Fitting a nanobody against a helix and an exposed strand

How does a binder grip a surface that mixes greasy side chains, charges and bare backbone? The site here, on 2-amino-4-hydroxy-6-hydroxymethyldihydropteridine pyrophosphokinase from Bacteroidales, offers all three along a helix and a neighboring strand. Covering nonpolar groups helps, but polar groups that lose their water need new partners.

Target: MKEVVLSVASNVENRREKMVAAMDWLTGVLAPLRSSMLYTTTALHGDSTYLNAVAQGYTDVPLEQLNALLKQHEIAEGRTEEMRARKQVPIDIDIVIYDGEILRPNDYNQAFFQKGWKEIGS

Starting nanobody: QVQLVESGGGLVQAGGSLRLSCAASGRTSSIDAMGWFRQAQGKEREFVATIRWSDGRTYYTNSVKGRFTISRDDATNTVYLQMNSLKPEDTAIYYCAAFAFVYDDDDEDIFIRDYWGQGTQVTVSS

Structure prediction before any mutation:
């Protein structure tokens, strides 16, 4: 089993519902799963309010297959080209760390990730 | 909120068996999974096995498949690890872990928190 760390985010009107549903779904994807609390971040010059969380768990699924599964779930939860054009994110679930390798160093270094990651790491 | 008590560790000869147990108490109705992790001296803590509470699905690290069996007793909120065909490389401190949903009073915030036992030493002599 490989350790995986995910960044989870939503900025739509029902973002809390989307985040709760994502966490519940992720308990069937990673085994076991733990997560930070939900926390808010905002864009510097906008009214985009994100709910964020960091989730950590284990998988025997290869990286490419796991990423495809997460992508399919994002689409099933409402990711469309129209929503992207409006900068609306029903749910994003990104692999930040896979088996100790930081795959998204820009995300890893951001406050929206580090806040949740520090909560889990204690 | 969740308290974990391990038992069953000790010294055993290679090829031998041990059975670990871990009893959960407190707010156990929100447990999603329980399992075992281990830490050998000078190494990082590693995943060993978990069992999902809702459906009893089990997950194992590759090095223990076919030798270790995780099981549960729902009535006592207890998880067991049957360790067979033990090898010197299985020597470690074994930690019980529980992963539970945590809700605030208004049910608006939800997350999954990990809880840990104190650890029990397993030593496999060659």
């Amino acid at each position: 089993m490989k350790e995986v760390v995910l960044s989870v985010a939503s900025n739509v009107e029902n973002r809390r519902e989307k985040m709760v549903a994502a966490m519940d779904w992720l308990t069937g994807v990673l085994a076991p799963l733990r997560s930070s609390m939900l926390y808010t971040t905002t864009a510097l010059h906008g009214d985009s309010t994100y709910l964020n969380a960091v989730a950590q768990g284990y998988t025997d699924v290869p990286l490419e297959q796991l990423n495809a599964l997460l992508k399919q779930h994002e689409i099933a939860e409402g990711r469309t080209e129209e929503m992207r054009a409006r900068k609306q994110v029903p749910i994003d679930i990104d692999i930040v760390i896979y088996d100790g390798e930081i795959l998204r160093p820009n995300d890893y270094n951001q406050a929206f990730f580090q806040k949740g990651w520090k909560e889990i790491g204690s | 909120q969740v308290q974990l008590v391990e038992s069953g560790g000790g010294l055993v000869q290679a090829g031998g068996s041990l059975r670990l147990s871990c009893a959960a108490s407190g707010r156990t109705s929100s447990i999603d999974a329980m399992g075992w992790f281990r830490q050998a001296q000078g190494k990082e803590r590693e995943f060993v096995a978990t069992i999902r509470w809702s459906d009893g699905r089990t997950y194992y690290t590759n090095s223990v498949k076919g030798r270790f069996t995780i099981s549960r007793d729902d009535a006592t909120n207890t998880v067991y690890l049957q360790m067979n065909s033990l090898k010197p490389e299985d020597t470690a401190i074994y930690y019980c872990a529980a992963f539970a949903f945590v809700y605030d009073d208004d049910d608006e915030d939800i997350f999954i928190r990990d809880y840990w036992g104190q650890g029990t030493q397993v030593t496999v002599s060659s």

The structures and binding outcomes are all computational predictions, and none has been measured. Residues are numbered sequentially along each chain, without an antibody numbering scheme.

At the start, the nanobody's F37, F47, T50 and F99 surround target P32. In CDR3, I112 pairs its backbone with target S35, while D109 and D114 form salt bridges with target R16 and R34. Each design changes the parent sequence, the best one so far, and is compared with it.

Design 1. F99→A/I112→V is predicted to bind much more weakly. In the parent, F99 covers target P32 and R34, and I112 lies against L33 and R34. Both changes remove nonpolar bulk beside the strand, a plausible cost, but the model finds no reliable pose to check this against.

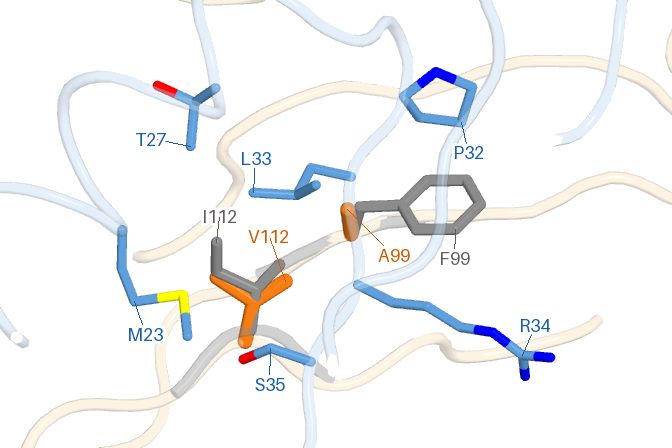
F99→A/I112→V laid onto the parent's pose near target P32, L33, R34 and S35, with old side chains gray, new ones orange and target residues blue. Throughout, dashed lines are the polar contacts of just the one model drawn; a bond that most other predictions lack is treated as absent in the text.

Design 2. With Y59→L/I112→N, predicted binding is far weaker. Y59 in CDR2 had rested on target M1 and A31. Leucine gives up that flat ring, and asparagine brings a polar amide to the spot beside target L33. Either could hurt, and the pose is too uncertain to say which.

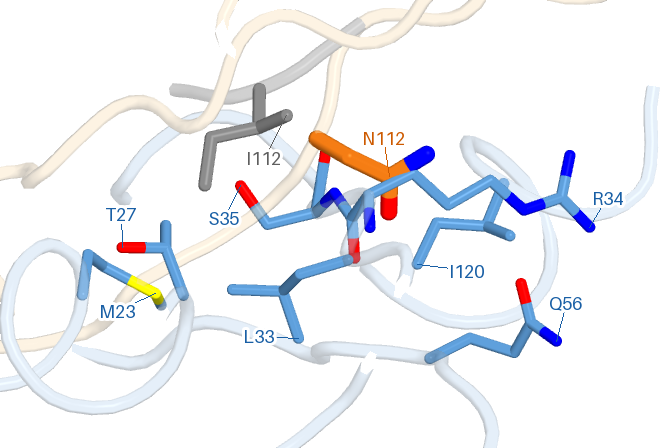
I112→N overlaid on the parent's pose, near target L33, R34 and S35.

Design 3. D32→Y/F99→Y is predicted to bind more tightly and becomes the parent sequence. In CDR1, Y32 keeps the aspartate's contact with target T27 and adds a hydrogen bond to the L33 backbone. Y99 still covers target P32 and R34 and now touches L33 too. Rings with polar tips seem to suit this meeting of helix and strand, though the credit belongs to the pair.

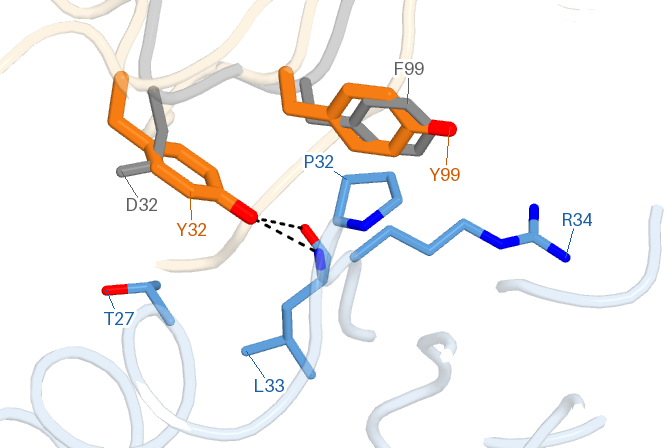
D32→Y/F99→Y with target T27, P32, L33 and R34.

Design 4. Y32→I/Y59→F is expected to bind much more weakly, and no dependable pose emerges. Isoleucine cannot make Y32's side-chain hydrogen bond to target L33. Phenylalanine keeps the ring that lay on target A31 but drops its hydroxyl, so both positions lose a polar group.

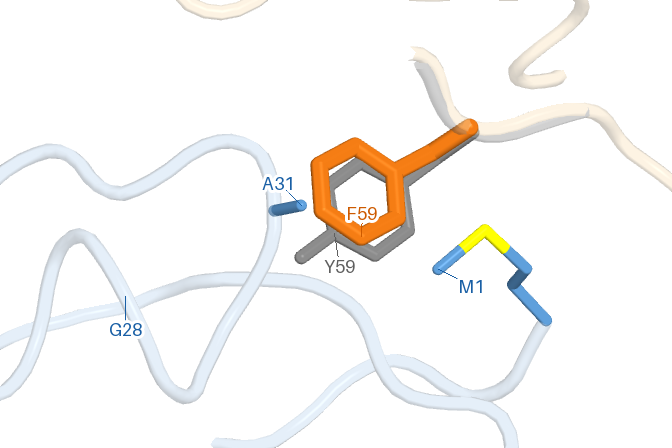
Y59→F placed on the parent's pose, near target M1, G28 and A31.

Design 5. For Y32→W/R52→S, the prediction is again much weaker binding. Tryptophan can donate a hydrogen bond, but its larger ring may not fit Y32's place by target T27 and L33. Serine shortens R52, which only grazed target T27 and G28. Without a trustworthy pose, the cause stays open.

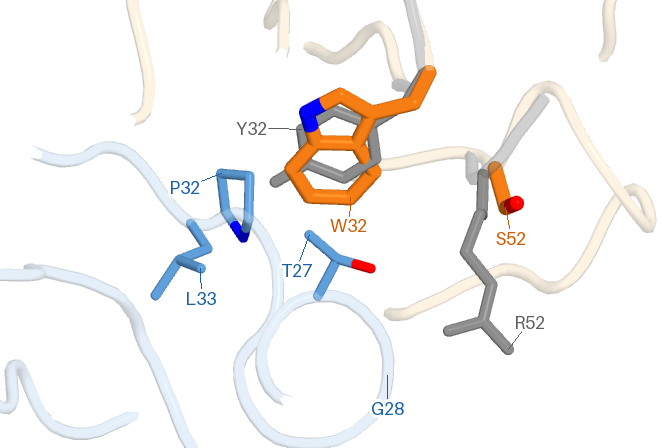
Y32→W/R52→S superimposed on the parent's pose, with target T27, G28, P32 and L33.

Design 6. Y32→H/Y59→W is predicted to bind more tightly, and both changes carry forward. H32 keeps the T27 contact and the hydrogen bond to the target's L33 backbone, and also packs against L33. W59 extends from target A31 to M1. Elsewhere, the nanobody's R52 gains a hydrogen bond to the G28 backbone, T50 meets A31 and F101 meets D24, suggesting a closer fit overall.

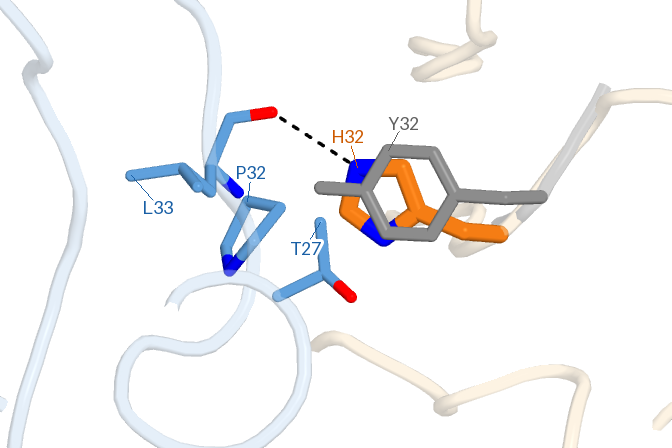
Y32→H beside target T27, P32 and L33.

Design 7. H32→S/W59→R is predicted to bind more weakly. Serine, probably too short to reach, makes no lasting contact with the target. R59 keeps target M1 and forms a salt bridge with D60, but leaves A31, and R52 loses its bond to target G28. The new charge pair apparently cannot cover these losses.

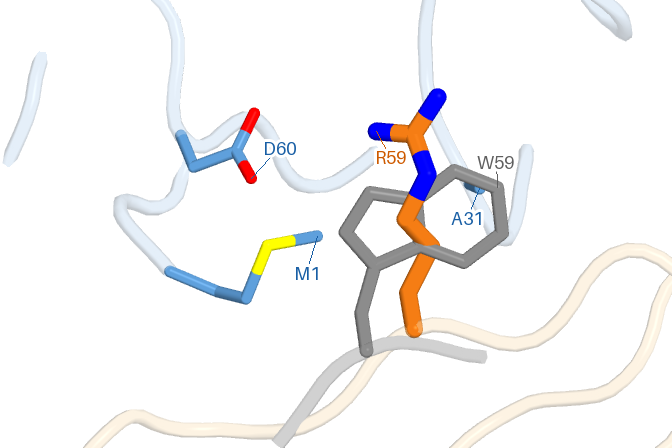
W59→R with target M1, A31 and D60.

Design 8. Predicted binding falls sharply with Y99→I/E108→F. Y99 had spanned target P32, L33 and R34, a stretch that branched isoleucine may cover poorly. E108 bonded to target R16 through its backbone, which phenylalanine could still do, although the nearby negative charge is gone. The model cannot place this design with confidence.

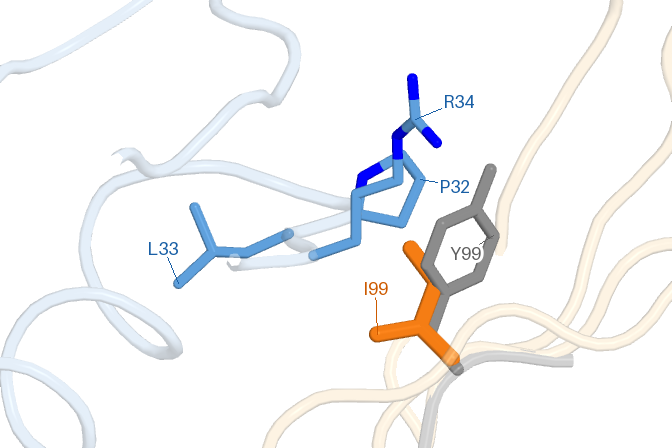
Y99→I set onto the parent's pose, against target P32, L33 and R34.

Design 9. F111→Y alone is predicted to bind more tightly and joins the parent sequence. Both rings lie against target S36 and M37, so the contacts do not explain the gain. A hydroxyl may simply sit more comfortably at this partly polar loop.

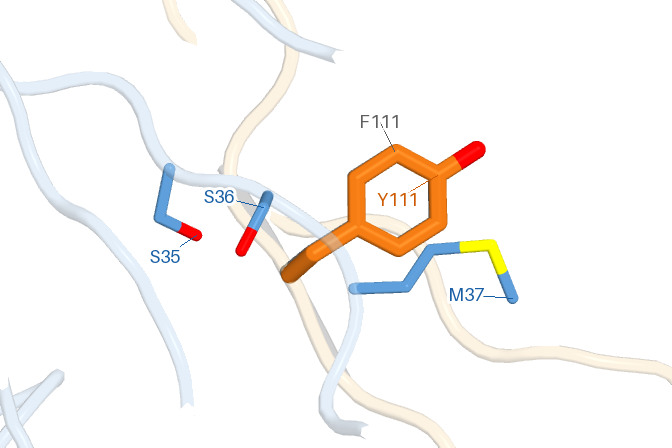
F111→Y next to target S35, S36 and M37.

Design 10. R52→S/D114→N is expected to bind far more weakly and yields no convincing pose. Serine is unlikely to reach the target's G28 backbone as R52 did, and neutral asparagine cannot keep D114's salt bridge with target R34. The pair does not reveal which loss matters.

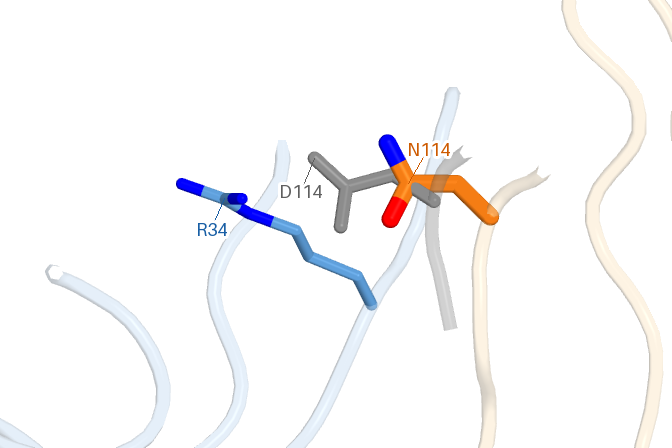
D114→N beside target R34.

Design 11. H32→R/D109→M brings a large drop in predicted binding. A long, flexible cation replaces the compact ring at target T27 and L33, while methionine removes the charge that paired with target R16. Both are plausible costs, but the pose is unresolved.

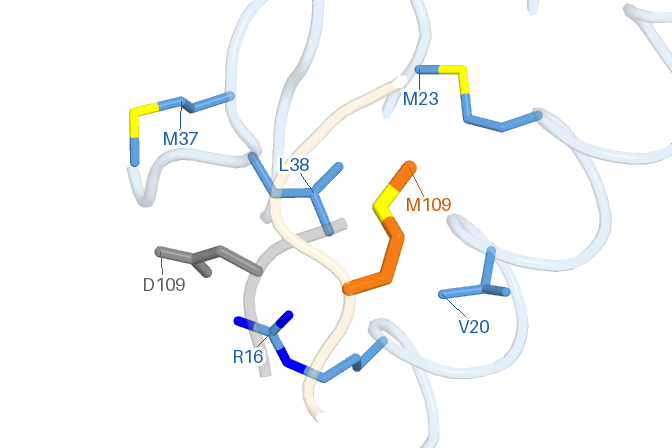
D109→M among target R16, V20, M23, M37 and L38.

Design 12. F101→L/Y111→W is predicted to bind much more weakly. F101 lay across target D24 and T27 on the helix, whereas leucine only brushes D24. W111 keeps target S36 and M37. The visible loss is at position 101, though tryptophan's extra bulk may contribute.

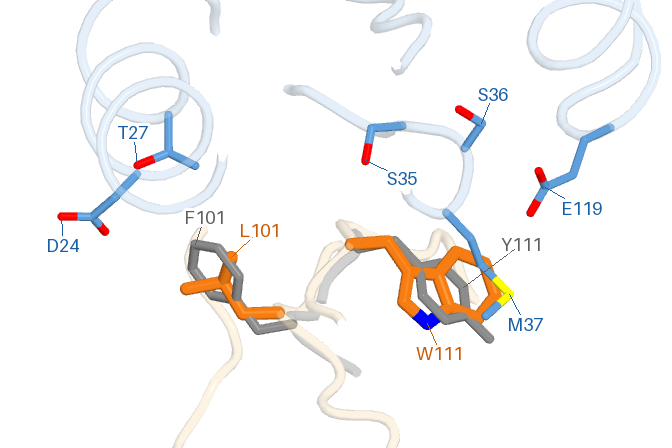
F101→L/Y111→W with target D24, T27, S36 and M37.

Design 13. W59→Y/D114→P is predicted to bind more tightly and becomes the parent sequence. The restored Y59 touches target M1 and A31, as tryptophan did. P114 stays against target R34 without the salt bridge, so that charge pair is dispensable here. R52 now packs against target G28, while Y111 slips off S36. The contacts offer no clear reason for the gain, although proline might stiffen CDR3 in a useful shape.

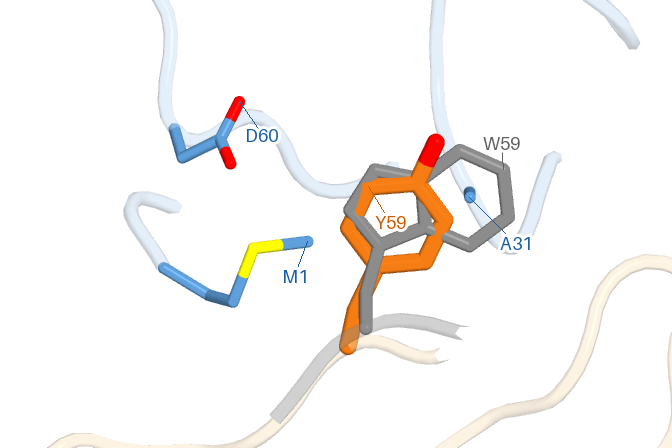
W59→Y near target M1, A31 and D60.

Design 14. On its own, Y99→V is predicted to bind much more weakly. Valine keeps target P32 and L33 but no longer reaches R34. The nanobody's H32 also loses its packing on P32 and L33 and its backbone hydrogen bond, bonding to target D24 instead. New contacts from F37 to target P32 and F101 to V20 do not compensate. The tyrosine appears both to cover the strand and to help position H32.

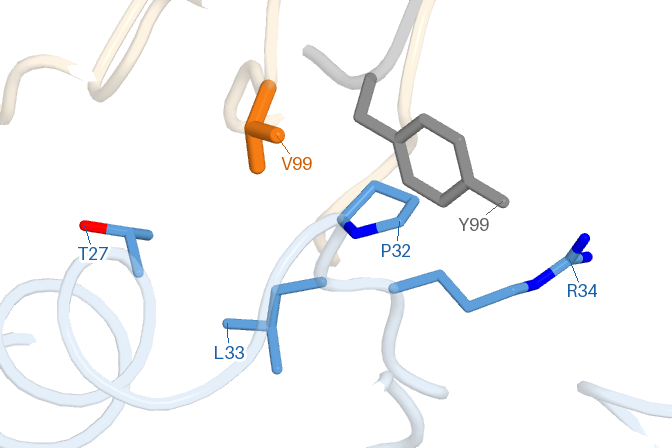
Y99→V with target T27, P32, L33 and R34.

Design 15. Y111→A greatly weakens predicted binding. Alanine still touches target M37, but a methyl group presumably covers far less of it than a ring does. The nanobody's A33 loses target P32, while I110 gains a backbone hydrogen bond with target L38 and R113 a salt bridge with E119. Added polar contacts need not mean a better design.

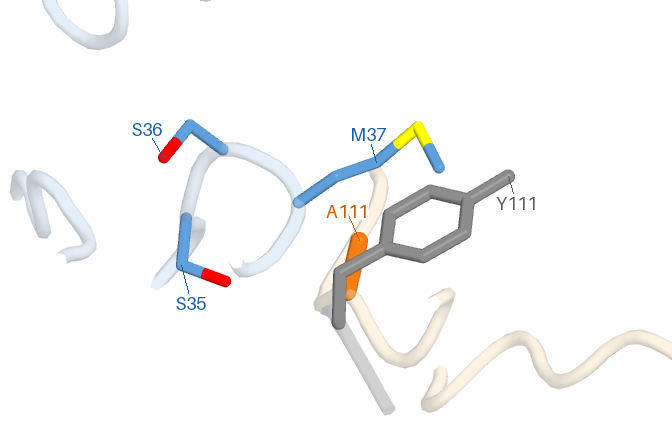
Y111→A beside target S35, S36 and M37.

Design 16. Y59→R/F101→I is expected to bind far more weakly. The changes remove one ring from target M1 and A31 and another from D24 and T27. This fits the earlier setbacks with nonaromatic residues at these positions, but no credible pose is available to separate the effects.

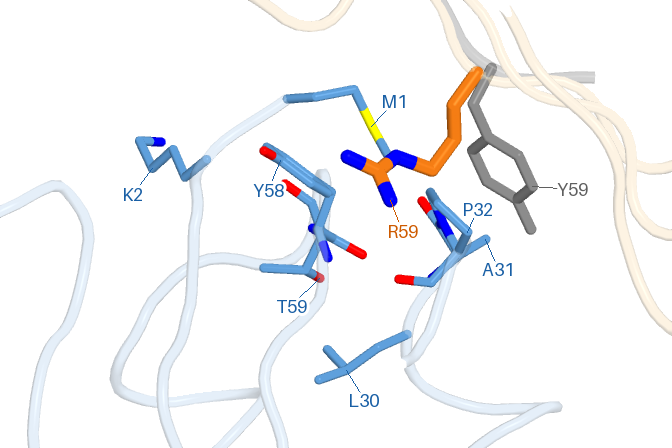
Y59→R laid onto the parent's pose, near target M1, A31, P32 and Y58.

The best sequence overall is design 13, which carries D32→H/F99→Y/F111→Y/D114→P relative to the start. It is predicted to bind much more tightly than the starting nanobody, with a confidently modelled interface.

Final nanobody: QVQLVESGGGLVQAGGSLRLSCAASGRTSSIHAMGWFRQAQGKEREFVATIRWSDGRTYYTNSVKGRFTISRDDATNTVYLQMNSLKPEDTAIYYCAAYAFVYDDDDEDIYIRPYWGQGTQVTVSS

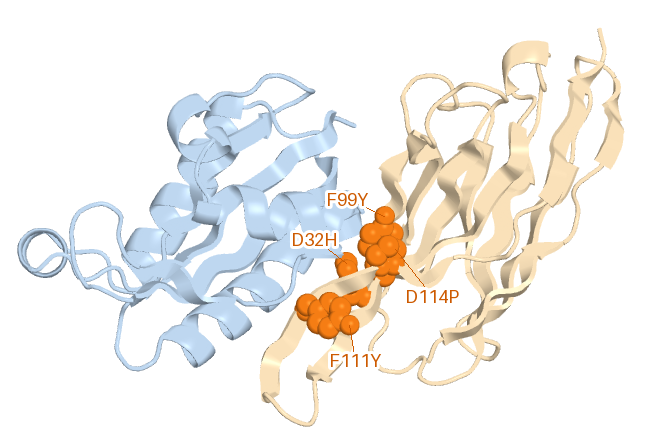
The whole final complex, with the target pale blue, the nanobody pale orange and side chains that differ from the start as orange spheres.

So what does this target want? The predictions favor aromatic cover along its A31 to S35 strand and the adjoining loop. The clearest evidence is for tyrosine at nanobody position 99, across target P32, L33 and R34, and at 111, against M37. Position 32 does well with histidine or tyrosine, which can pack on target T27 while hydrogen bonding to the L33 backbone.

Paired changes give less certain support for tyrosine or tryptophan at 59, phenylalanine at 101 and proline at 114. They also favor keeping I112 against the strand, R52 at target G28 and D109 opposite R16. The nanobody's F37, F47, T50 and I110 add packing but were never varied.

The predictions argue against shrinking the rings at 99 and 111, or trading packing for a new salt bridge. Size alone is no guide either, since designs with tryptophan at 32 or 111 fare poorly, albeit alongside other changes.